# Side-chain swaps in a nanobody against a Streptacidiphilus anti-sigma factor antagonist

The target is an anti-sigma factor antagonist from Streptacidiphilus, or possibly one domain of it.

Target sequence: MTIQWHLTTRQEADVLQITGYLGDDAVHRFSGAVGWALARGQGPLLLDLSRLKGWSAGGRDAVADAAAQLAEQGRRLELVAGPGDPDLPPPADLTVHADLASALTAHAGPTVDGSVWHSSHWRD

Starting nanobody (sequential numbering, not an antibody scheme): EVQLAESGGGLVEPGGSLRLSCAASGRTSSIFMMGWGRQAPGKQRELVATIDIDGLTNYVDSVKGRFTISRDNAKNTVYLQMNSLKPEDTAVYYCNAFWYEGRYRWSSSWGQGTQVTVSS

All structures and binding outcomes here are computed predictions rather than measurements.

## 1. M33K

With M33K in the binder's CDR1, predicted affinity decreases relative to the starting design, which remains the current lead. M33 packs against target G32 and W36, whereas the lysine variant yields no reliable pose. A charge probably suits this largely nonpolar helix face poorly.

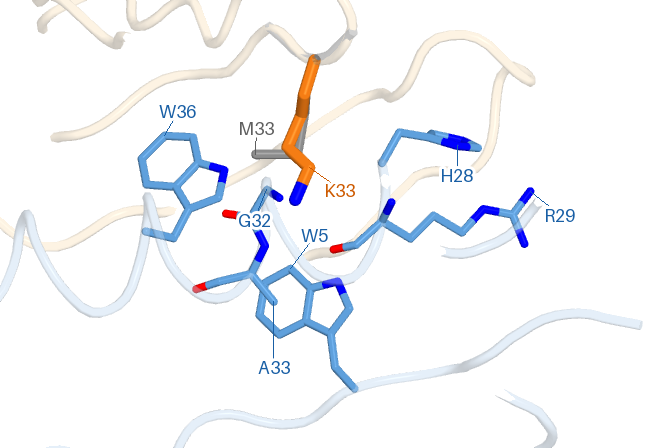
M33K laid onto the earlier pose near target G32 and W36, with the old side chain gray, the new one orange and target residues blue. Here and below, any dashes link polar atoms that lie close in one sampled model; the text goes by what most predictions agree on, which may be fewer bonds.

## 2. D54T

The CDR2 swap D54T greatly diminishes predicted binding. D54 hydrogen-bonds to target H28 and forms a salt bridge with R29; with threonine, the complex cannot be modelled confidently. A hydroxyl can hydrogen-bond but cannot balance arginine's charge, which may explain the loss.

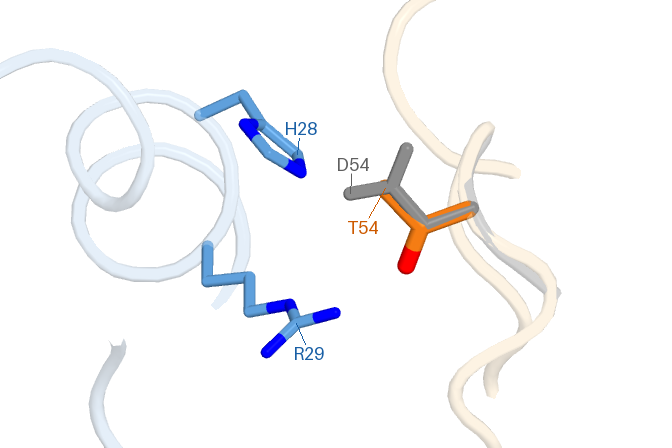
D54T laid onto the earlier pose, beside target H28 and R29.

## 3. T50P

T50P, in CDR2, is predicted to stabilize binding and becomes the current lead. Threonine packs on target W36, while proline reaches both W36 and W5. Its nonpolar ring plausibly suits the two tryptophans, enough to outweigh the lost contacts of binder W106 with target L38 and binder W110 with W36.

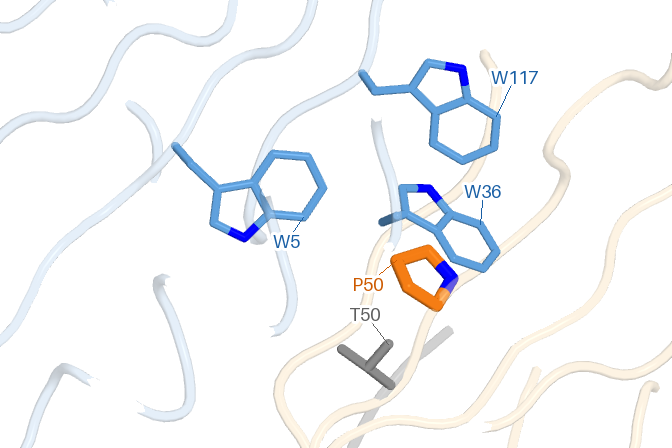
T50P with target W5, W36 and W117.

## 4. G35D

Provided G35D is present in CDR1, the binder's hold is expected to loosen sharply. The glycine only grazes target W36, and aspartate only grazes W36 and R40, while binder W106 regains target L38. These contacts do not explain the drop, though the site may have little room for a side chain.

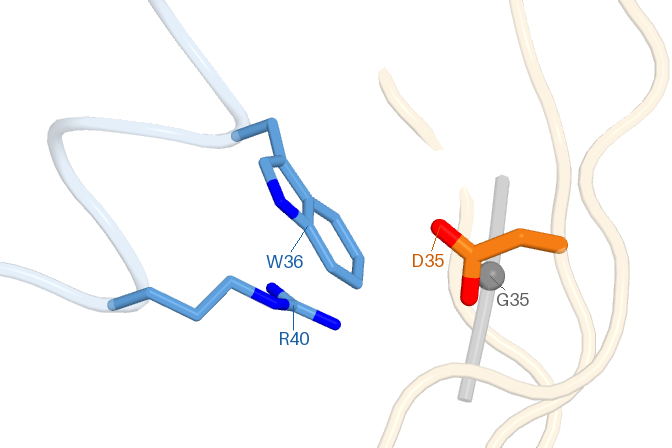
Binder G35D near target W36 and R40.

## 5. P50D

For variant P50D, predicted affinity falls below that of the current lead. Aspartate packs on and hydrogen-bonds to target W36 but gives up proline's contact with W5. Binder D52 gains packing on target H28, and binder W110 on W36, yet these may not repay the cost of placing a charge among aromatic rings.

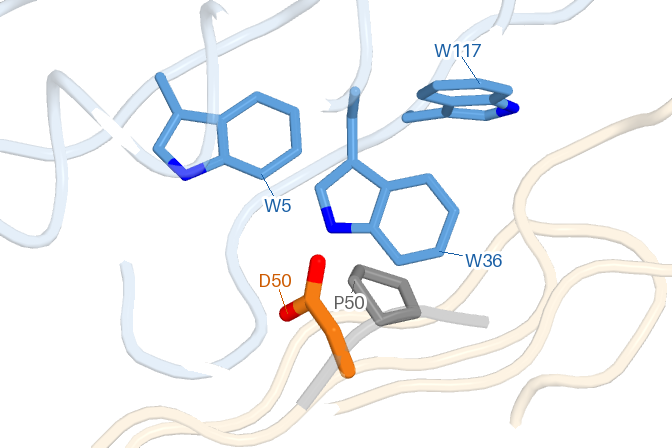
P50D with target W5, W36 and W117.

## 6. D54F

D54F leaves predicted binding much diminished. The aspartate's bonds to target H28 and R29 give way to an uncertain pose. Since both a small polar residue and a large aromatic one fare badly here, the carboxylate itself appears to matter.

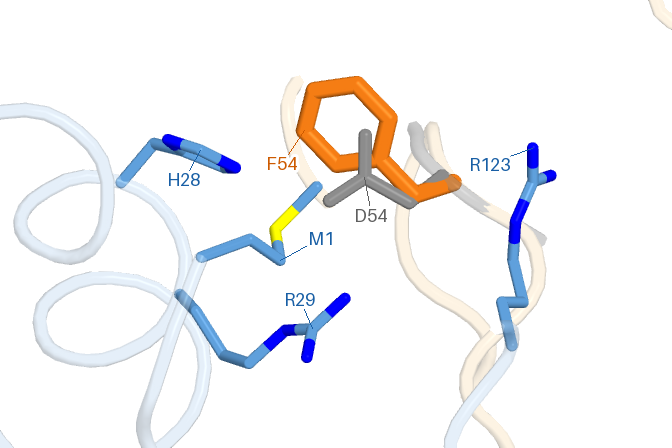
D54F beside target H28 and R29.

## 7. Y104W

The CDR3 swap Y104W is destabilizing for predicted binding. Tyrosine packs on target D65; tryptophan spreads across F30, S31, V34, D65, A66 and Q69, and hydrogen-bonds to D65 and, through backbone, to Q73.

However, the pose shifts. Despite gains at binder N58, F98 and R103, binder F32 leaves target S31, I53 leaves target H28, and R105 loses its salt bridge to target E72. The larger ring seems to win its contacts at the expense of established ones.

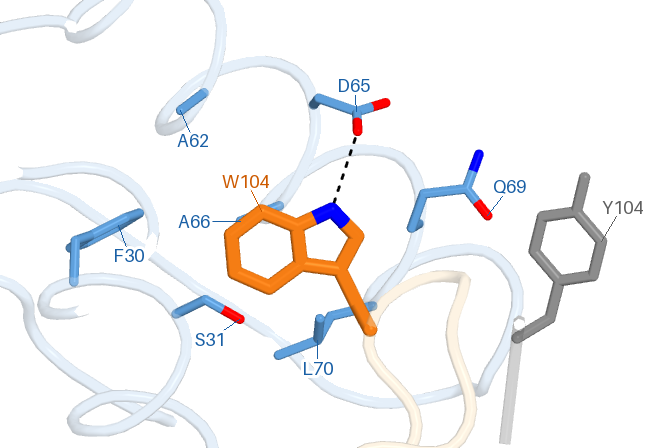
Y104W near target F30, S31, D65 and Q69, with the old binder laid onto the new pose.

## 8. N96D, Y104F, R105G and S107D

With N96D, Y104F, R105G and S107D together in CDR3, the modelled hold loosens greatly. Position 96 goes from packing on target W36 to brushing it. Positions 104 and 105 give up target D65 and E72 and scarcely reach Q69, while 107 has no stable contact in either form.

The pose shifts, adding some CDR2 packing but breaking binder W106's backbone hydrogen bond to target Q69. A more negative loop may be unwelcome near the acidic D65 and E72, but no swap is isolated.

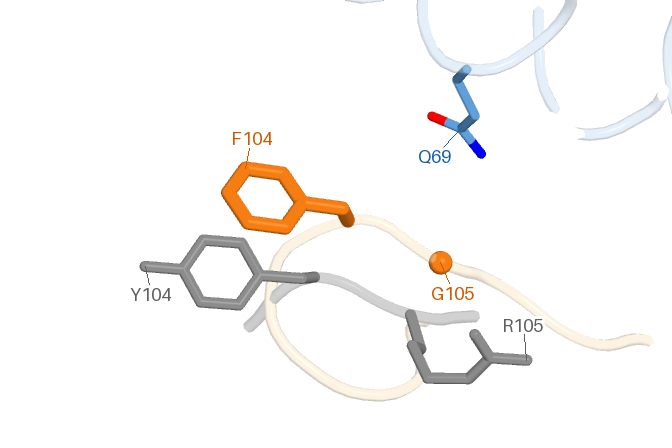
Y104F and R105G near target Q69, with the old binder laid onto the new pose.

## 9. L56F, N58Q, Y104T and R105G

The variant combining L56F, N58Q, Y104T and R105G roughly matches the current lead in predicted affinity and is not retained. In CDR2, F56 extends leucine's packing on target R29 to Q4 and W5. Q58, replacing an asparagine with no lasting contact, packs on target W5 and hydrogen-bonds to its backbone and to H6. Binder T104 and G105 lose target D65 and E72, so gains in one loop may offset losses in the other.

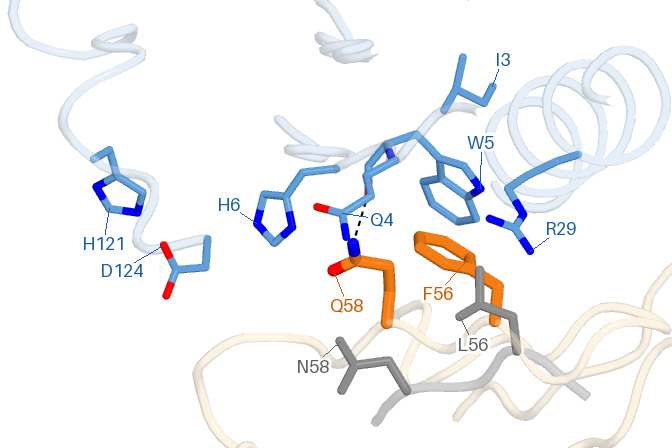
N58Q and L56F with target Q4, W5, H6 and R29.

## 10. F32Y, G35A and P50F

Together, F32Y, G35A and P50F strongly diminish predicted binding. In the current lead, binder F32 packs on target S31 and G32, binder G35 skims target W36, and P50 contacts W5 and W36. The variant has no dependable pose. Every swap adds bulk, so crowding is plausible, but the responsible position is unknown.

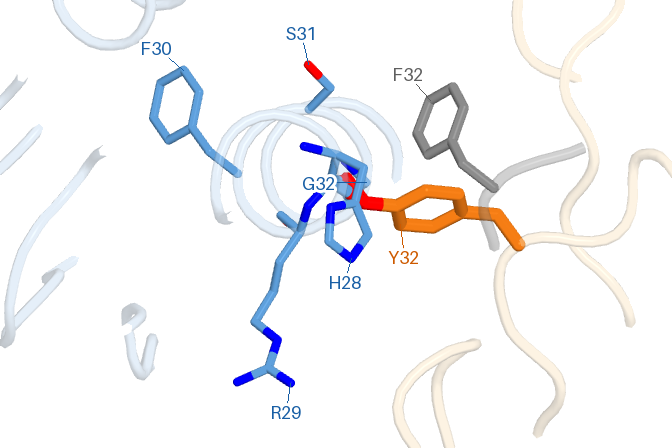
F32Y near target H28, S31 and G32.

## 11. N96V

N96V is about neutral for predicted binding, and the current lead keeps N96. Asparagine and valine both pack on target W36, suggesting that this contact needs modest bulk more than an amide.

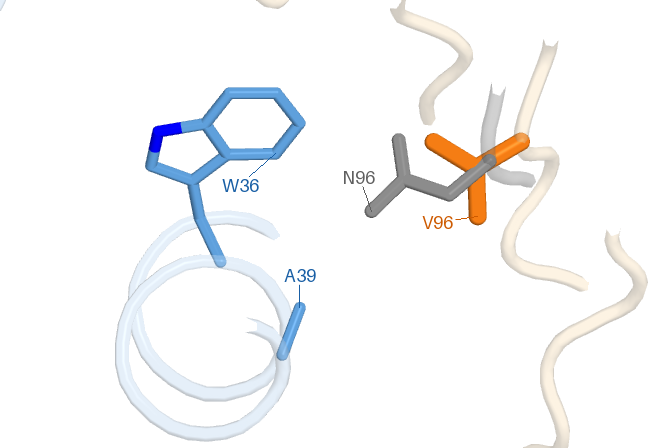
N96V with target W36 and A39.

## 12. L56F, F98L and W99F

Provided L56F, F98L and W99F are present, the hold is predicted to tighten, and all three enter the current lead. F56 keeps leucine's contact with target R29 and adds W5 and S119, while binder N58 also gains W5. L98 packs on target G32 and G35 instead of G35 and W36. Neither residue at 99 contacts the target consistently. The broader aromatic surface at 56 is a plausible contributor, although it is not tested alone.

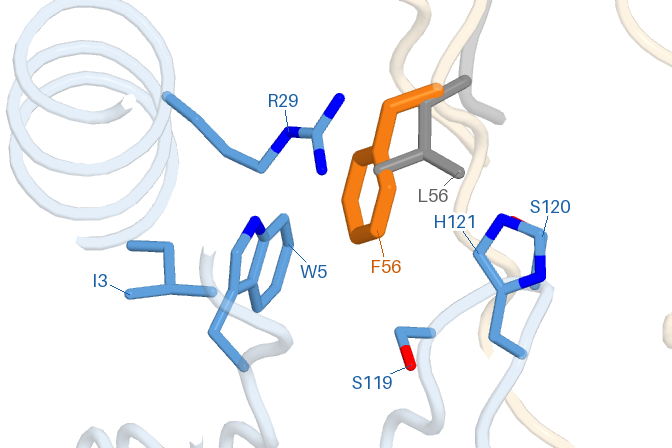
L56F with target W5, R29 and S119.

## 13. R105N

Variant R105N has lower predicted affinity than the current lead. Arginine forms a salt bridge with target E72, whereas the shorter, neutral asparagine only brushes Q69. Reach and positive charge therefore appear useful, consistent with CDR2 gains having masked the loss of arginine in variant 9.

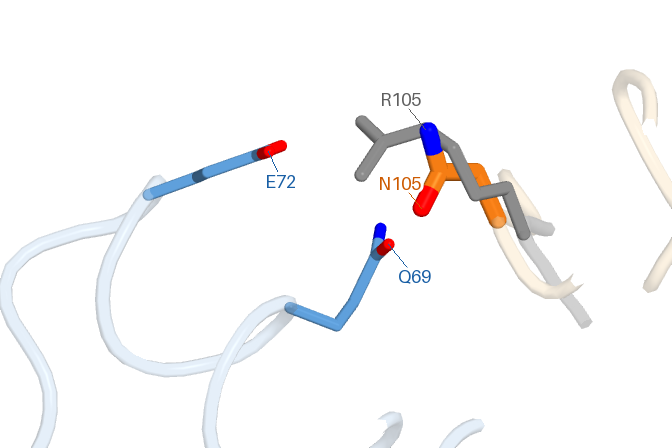
R105N near target Q69 and E72.

## 14. Y59N, R105N and W106Y

Combining Y59N, R105N and W106Y diminishes predicted binding severely. Binder position 59 loses its faint contact with target V116, W117 and H118, and N105 again forfeits target E72. Y106 retains tryptophan's packing on target G35 and Q69 and the backbone bond to Q69, but loses V34. Binder M33 gains target W36 while I53 loses H28. The drop exceeds that of R105N alone, implicating one or both of the other swaps.

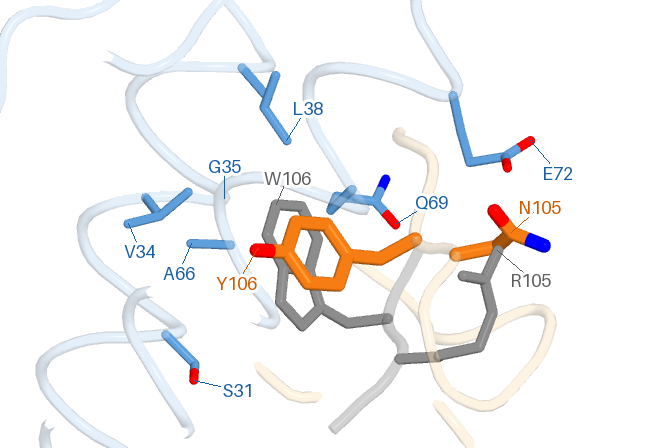
W106Y and R105N with target V34, G35, Q69 and E72.

## 15. N58V, L98F, E101I and W106F

The set N58V, L98F, E101I and W106F is predicted to stabilize binding and is carried forward. In the preceding lead, N58 packs on target W5, W117, H118 and S119 and hydrogen-bonds to the backbone there; valine keeps only the W5 packing. F98 trades target G32 for W36, and position 101 makes no persistent contact either way. F106 preserves tryptophan's contacts and adds target S31 and L38.

Elsewhere, binder F32, M33 and D54 gain contacts with target H28, W36 and R29, respectively, while binder Q44 loses a hydrogen bond to target R40. A better nonpolar fit along the helix may outweigh the lost hydrogen bonds, but credit belongs to the set.

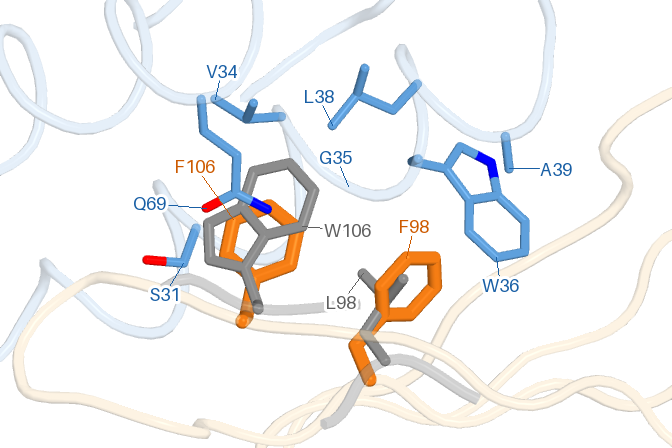
W106F and L98F with target S31, V34, G35, W36 and L38.

## 16. P50T

With P50T, the modelled hold tightens, giving a new current lead. Threonine gives up proline's contact with target W5 but both packs on and hydrogen-bonds to W36. Binder V58 and V60 gain W36, and Y104 gains target G58. Binder F32, L47 and F98 lose packing on target G32, R40 and W36, respectively.

This reverses variant 3, so context evidently matters. With binder F56 and V58 now covering W5, proline may be dispensable, and threonine supplies a hydrogen bond without the charge of aspartate.

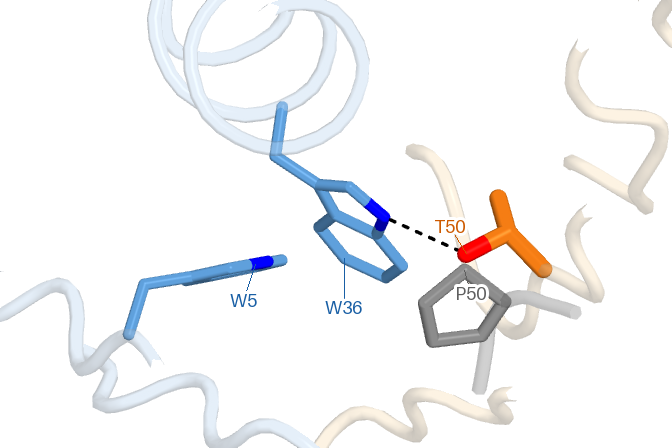
P50T with target W5 and W36.

## 17. Y104D

Y104D decreases predicted affinity relative to the current lead. Tyrosine now packs on target V27, G58, D61, A62 and D65; aspartate retains only D65, bringing like charges together. Binder R105 loses its salt bridge and backbone hydrogen bond to D65, and binder Y100 leaves target H28. Lost packing and repulsion probably both contribute.

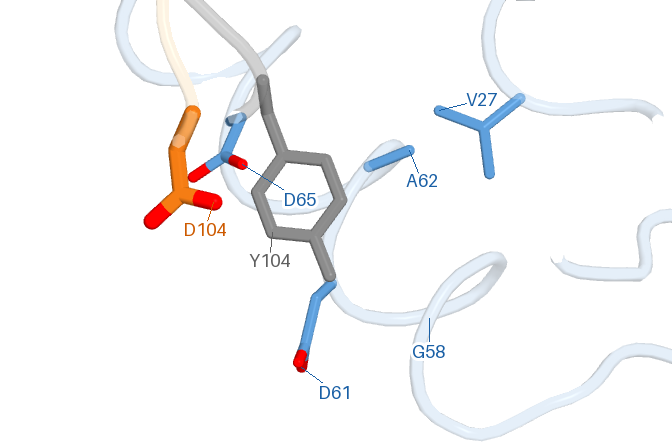
Y104D with target V27, G58, D61, A62 and D65.

## Final design and target preferences

Variant 16 is the best overall, with a confidently modelled interface and far stronger predicted binding than the start. It carries L56F, N58V, W99F, E101I and W106F; positions 50 and 98 have returned to their original residues.

Final sequence: EVQLAESGGGLVEPGGSLRLSCAASGRTSSIFMMGWGRQAPGKQRELVATIDIDGFTVYVDSVKGRFTISRDNAKNTVYLQMNSLKPEDTAVYYCNAFFYIGRYRFSSSWGQGTQVTVSS

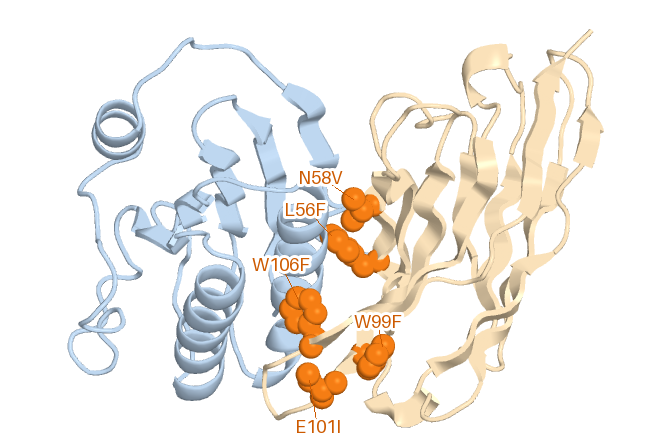
The final complex, with the target pale blue, the binder pale orange and side chains that differ from the start as orange spheres.

The predictions favor mostly nonpolar cover for the target helix from S31 to A39, supplied by binder F32, M33, L47, V60, F98 and F106, with Y100 hydrogen-bonding to target S31. Binder F56 and V58 cover target W5. Position 50 suits a compact, uncharged residue against target W36, preferably threonine in the final context.

Complementary charges flank this core. Binder D52 and D54 pair with target R29, and the long, positive R105 reaches target D65 and E72. Beside it, tyrosine at 104 fares better than either tryptophan or aspartate.

The predictions disfavor lysine at binder position 33, aspartate at 35, 50 or 104, and removal of the charge at 54 or 105. Added contacts are not enough in themselves, particularly when a bulkier side chain displaces existing ones.